The target is a bacterial PaaI family thioesterase: MRLLYLGDGEASFEAFPSRKFYNPQQRTHGGYAAALLDSAMGCAIFSRLGKESNFGTIELKVNFVRGIFAETGRLTCTGKVIHFGRRIQTAEARIIDAAGKLYAHGSGTFMVYNE

The starting nanobody, numbered sequentially along its chain, is: QVQLVESGGGLVQAGDSLRLSCAASGRGIRLMAVAWFRQAPGKEREFVAAIVLLFEITYYADSVRGRFTISKDNAKNTVNLRMNSLKSEDTAIYYCAAARVFRYDEAALAGNYDYWGQGTQVTVSS

In silico complex, binder last:
């Protein structure tokens, strides 16, 4: 996994799916896509909060658009902050491949612990 | 205003190790990444290594991979470059650079950074 961009409430990284994330139907578990989206949103929020701040996911919604397989290859996951409040943050994220095809997208709500 | 100050350069023999440090000073500016570049006499400035400060994710030029290590030292608030197995071709002025926004691509490895230090000389004799 490689970070591509970080700053100003945006983050993106690349990821490579593998068979170790498969469910019984021989495709990546829905939790794989959810973890990528949550990470992208979290990194986007971190870019404004910094290391000394703690926060956590309160709610995450995922729309699964296309199945992800080991053969899918390189995915780019991009997260963006929608709302950046003192205690509550919201963000959105998406997963695309090199051809620009959408695999999943979602939004989330996060909360700062250490105010 | 961010000021970057390099230290730790000097004259060493081939095969030796050396450690460079970069200290950043300035108010109200969050840095996302720090990188080391170098410039040998008669050559273009080239990328050496970078670290994304928040996550400590590292990137290396192929010419130094496996020999050099970039890290951050939270106790001293510095970014360090440990250079092992030094060769004469590592002789250069080494520059610390910092960015407010991290971008990775081949152009970013060529030096798209907001702040630059004055450099420290590293000379490797055979």

All structures and outcomes here are computed predictions, and none has been tested experimentally.

## Candidate 1

Mutating F to V at position 55 and Y to V at 59 (CDR2), plus F to L at 102 (CDR3), leaves the design far inferior by the score. In the starting binder, F55 rests against the target's L6, C43 and F46, while Y59 and F102 hold its R2–L6 strand. The variant has no reliable pose. Losing three rings probably removes too much packing, though no single mutation can be blamed.

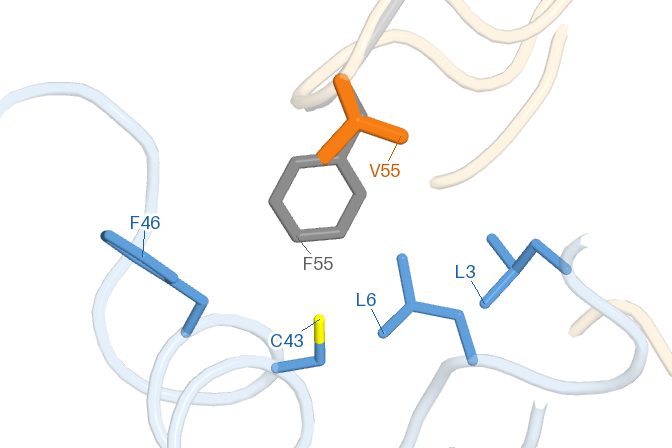
F to V at position 55, overlaid on the earlier pose near target L3, L6, C43 and F46, with the old side chain gray, the new orange and the target blue. Each close-up shows one of several predicted models, with close polar atoms joined by dashes; the description keeps to bonds found in a majority of the models.

## Candidate 2

With Y to F at position 59 and F to Y at 102, the score is about level, and neither is kept. Binder F59 loses the packing on target R2 and the hydrogen bond to L3's backbone, which therefore look dispensable. The binder's Y102 preserves the backbone hydrogen bond with target L6, so a second kind of ring seems acceptable there.

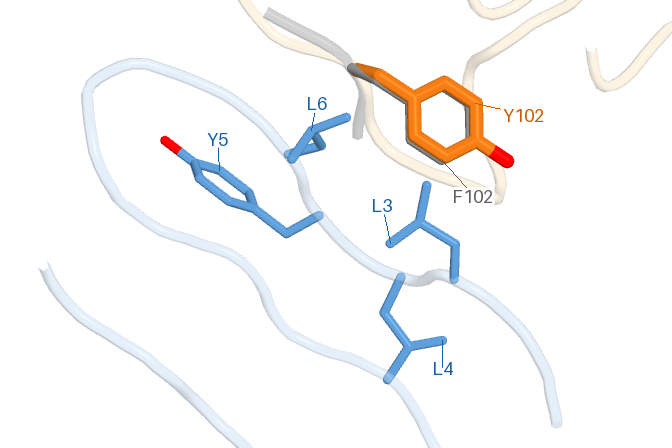
F to Y at position 102, beside target L3 through L6.

## Candidate 3

A to V at position 107, in CDR3, is superior by the score and is carried forward. Neither side chain steadily touches the target. Elsewhere, binder R100 gains a salt bridge to target D8, and binder R30 gains contacts with target F46 and G50, while binder F55 leaves target L6. The effect is presumably indirect, perhaps through the loop's shape.

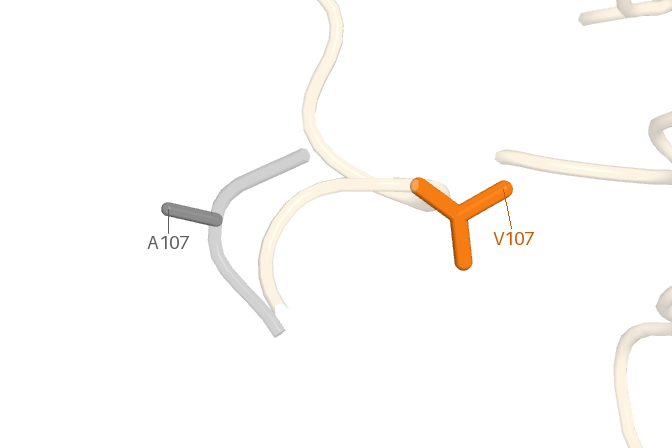
A to V at position 107, with the old binder overlaid on the new pose and no target residue close enough to draw.

## Candidate 4

R to F at position 103, in CDR3, proves far inferior by the score. The binder's arginine lies against target Y5, but with phenylalanine no dependable pose emerges. A long, flexible, charged side chain may suit that tyrosine better than a rigid ring.

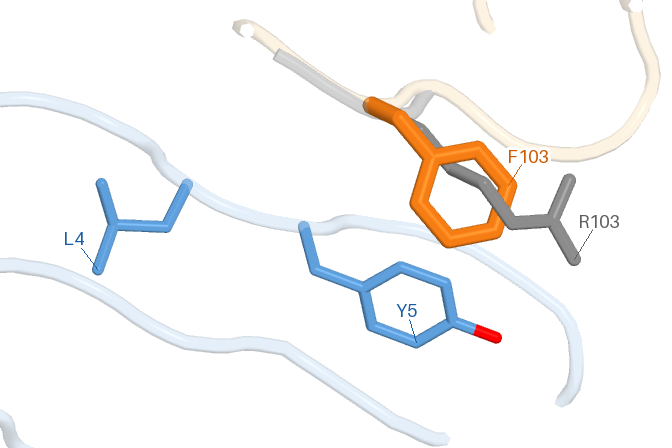
R to F at position 103, near target L4 and Y5.

## Candidate 5

Changing Y to R at position 104, in CDR3, makes little difference to the score and is not adopted. Both residues pack on target L4 and hydrogen-bond with it backbone to backbone. The arginine gains a salt bridge to target E14 but trades packing on target R2 for a clash of like charges, and these effects may cancel.

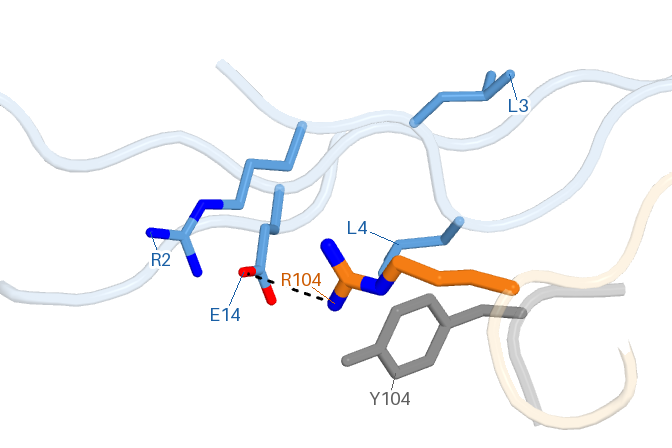
Y to R at position 104, among target R2, L3, L4 and E14.

## Candidate 6

By the score, L to T at position 54, in CDR2, is inferior to the best design so far. The leucine only grazes target L6 and C43, whereas the threonine packs on target F46. The contacts don't explain the decline.

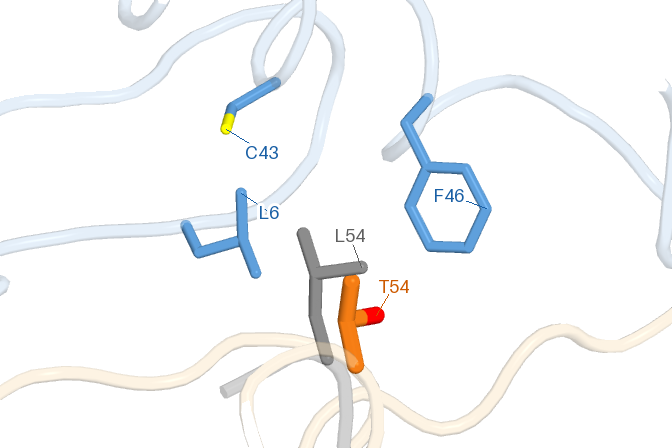
L to T at position 54, near target L6, C43 and F46.

## Candidate 7

This candidate combines M to L at position 32 (CDR1), V to F at 101 (CDR3) and R to W at 103, and is far inferior by the score. Beforehand, binder M32 touches target L6 and S47, and binder V101 and R103 both meet target Y5. Afterward, the pose is too uncertain to read. Crowding around Y5 is plausible, echoing candidate 4, but the mutations can't be separated.

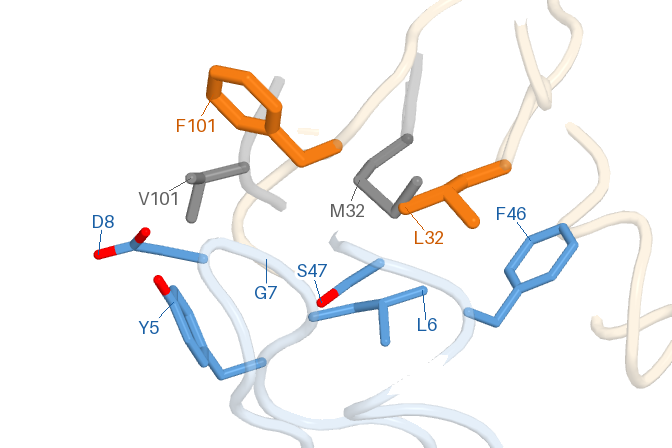
V to F at position 101 and M to L at 32, near target Y5 through D8, F46 and S47.

## Candidate 8

M to N at position 32, V to T at 101 and Y to E at 104 together come out inferior by the score. Binder E104 forms a salt bridge with target R2, and T101 keeps valine's contacts. However, the shorter N32 no longer reaches target S47, and the contacts gained in candidate 3 disappear. The new charge pair apparently can't offset those losses.

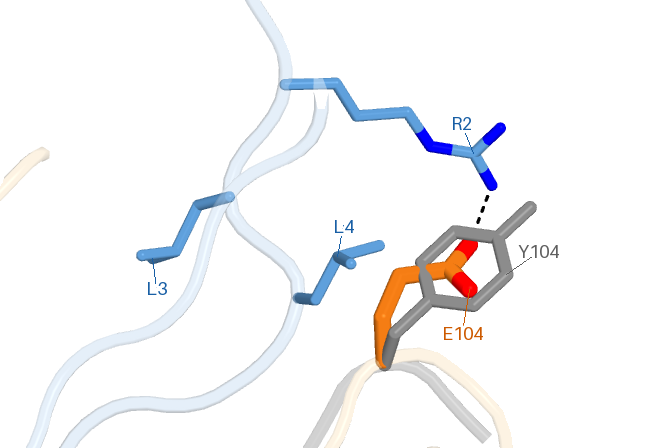
Y to E at position 104, beside target R2, L3 and L4.

## Candidate 9

The score rates F to P at position 55, paired with F to Y at 102, far inferior. Binder F55 packs against target L3 and C43, but proline merely brushes L3. Since binder Y102 retains phenylalanine's contacts and was tolerated in candidate 2, proline is the likelier cause, removing hydrophobic surface and constraining the loop.

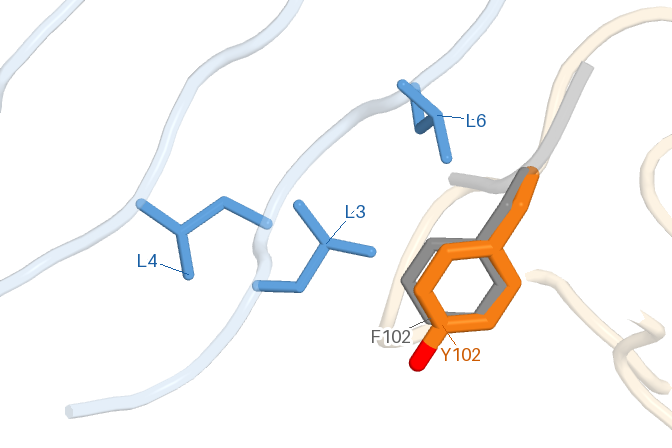
F to Y at position 102, next to target L3, L4 and L6.

## Candidate 10

M to T at position 32 with F to L at 102 is far inferior by the score. Binder M32 had touched target L6 and S47, and binder F102 the target strand, but now no convincing pose forms. Candidate 1 also had leucine at 102, hinting that a ring matters, though neither candidate isolates it.

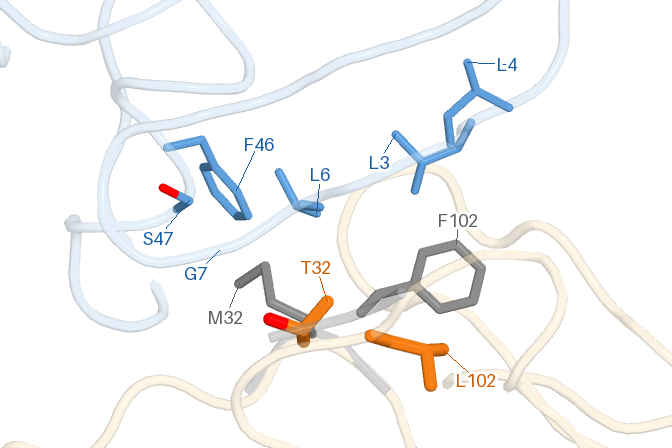
F to L at position 102 and M to T at 32, near target L3, L4, L6 and S47.

## Candidate 11

M to Q at position 32 and L to R at 54 give a design superior by the score, and both are kept. Binder Q32 retains methionine's packing, adds target G7 and hydrogen-bonds to target S47's backbone. Where leucine made only glancing contact, binder R54 packs on target F46 and hydrogen-bonds to the backbone of L49 and G50. Long polar side chains seem to suit the exposed backbone at the end of this helix, though the credit is shared. The contacts gained in candidate 3 are lost, apparently affordably.

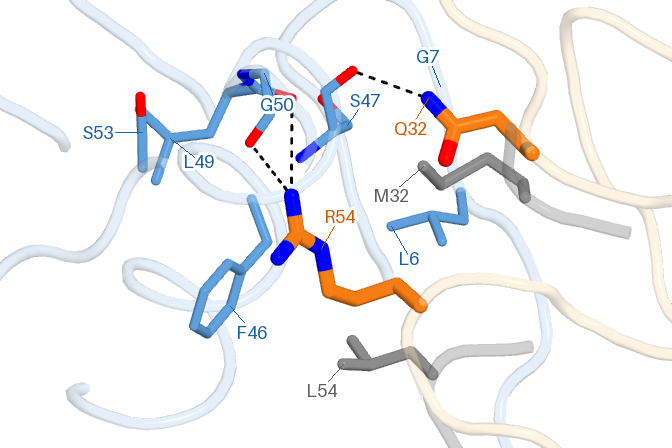
M to Q at position 32 and L to R at 54, near target L6, F46, S47, L49 and G50.

## Candidate 12

Taken together, R to F at position 54, F to Y at 102 and R to S at 103 are far inferior by the score. Binder F54 packs on target F46 and K51 but cannot make arginine's side-chain hydrogen bonds, and the small S103 loses target Y5. Binder Y102 actually adds contacts, so suspicion falls on losing the arginines.

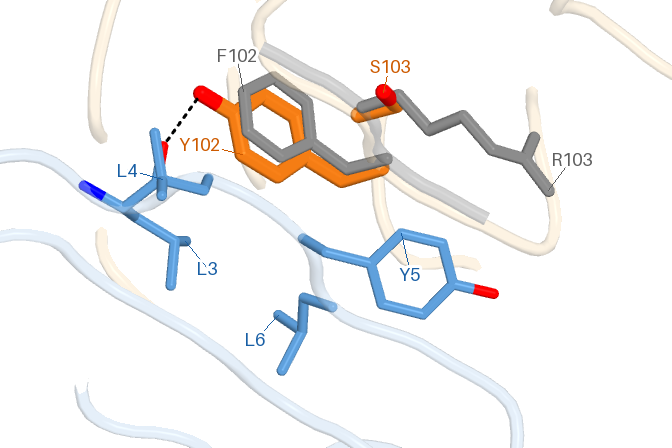
F to Y at position 102 and R to S at 103, along target L3 through L6.

## Candidate 13

V to T at position 101 and N to Q at 112, both in CDR3, leave the score essentially unchanged, so the best design so far stands. Threonine, similar in shape to valine, still packs on target Y5. Neither residue at binder position 112 steadily contacts the target.

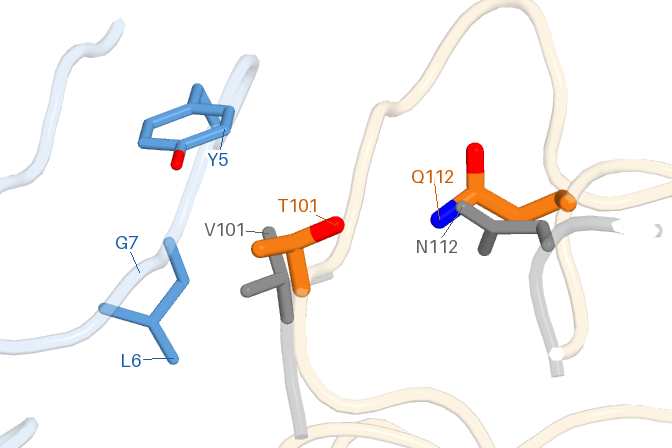
V to T at position 101 and N to Q at 112, with target Y5, L6 and G7.

## Candidate 14

Combining A to T at position 33 (CDR1) with V to T at 101 and N to Q at 112 is superior by the score, and all three are carried forward. Comparison with candidate 13 points to position 33, although neither residue there makes steady target contact. Binder F102 now keeps its packing on target L4, which that candidate lost, so threonine may help position the loops.

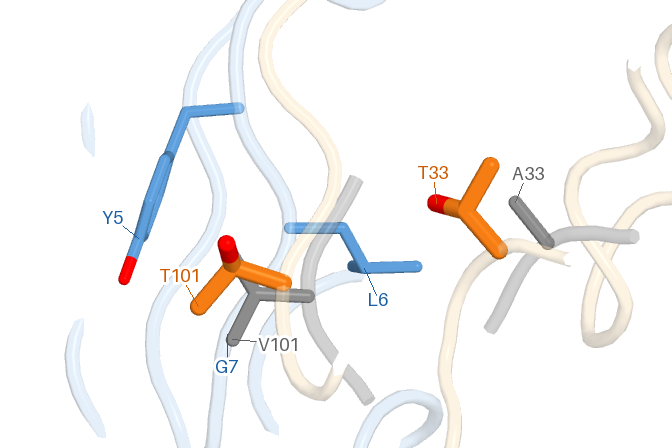
V to T at position 101 and A to T at 33, with target Y5, L6 and G7.

## Candidate 15

Q to L at position 32 plus V to M at 34, both in CDR1, is inferior by the score. Leucine packs on target L6 and G7 but gives up glutamine's hydrogen bonds to the backbone of target G7 and S47. That loss is the likely reason, although position 34, which has no steady target contact, could contribute indirectly.

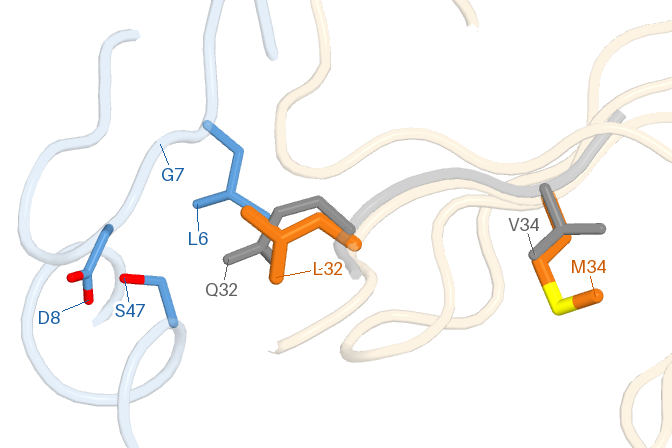
Q to L at position 32 and V to M at 34, near target L6, G7, D8 and S47.

## The final design

The best overall is candidate 14: QVQLVESGGGLVQAGDSLRLSCAASGRGIRLQTVAWFRQAPGKEREFVAAIVLRFEITYYADSVRGRFTISKDNAKNTVNLRMNSLKSEDTAIYYCAAARTFRYDEVALAGQYDYWGQGTQVTVSS

It carries Q32, T33, R54, T101, V107 and Q112 and is far superior to the start by the score, though its predicted interface is only moderately confident.

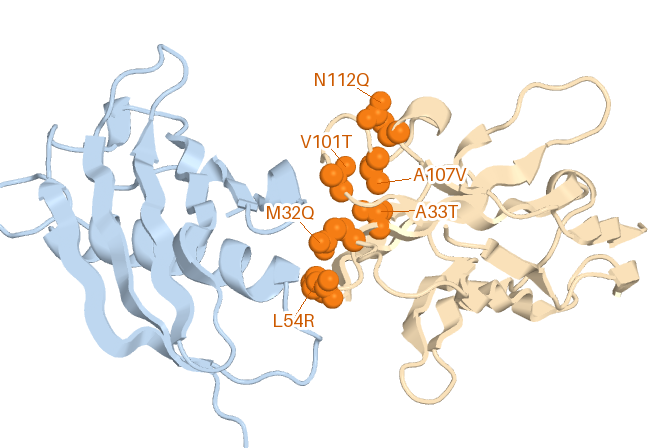
The final complex, with the target pale blue, the binder pale orange and the mutated side chains as orange spheres.

Along the target's R2–L6 strand, the predictions favor backbone pairing through binder positions 102 and 104, an aromatic ring at 102, arginine at 103 against target Y5, and valine or threonine at 101. Position 104 accepts tyrosine or arginine.

Toward the target's helix, they favor binder F55 covering the hydrophobic patch of target L3, L6, C43 and F46, with long hydrogen-bond donors, binder Q32 and R54, reaching the target backbone around S47. Binder T33 and V107 appear to help without steady contact.

The modelled results argue against a ring at binder position 103 and threonine at 54. Less firmly, since these came in combinations, they discourage giving up the rings at 55 and 102 or placing short or purely hydrophobic side chains at 32.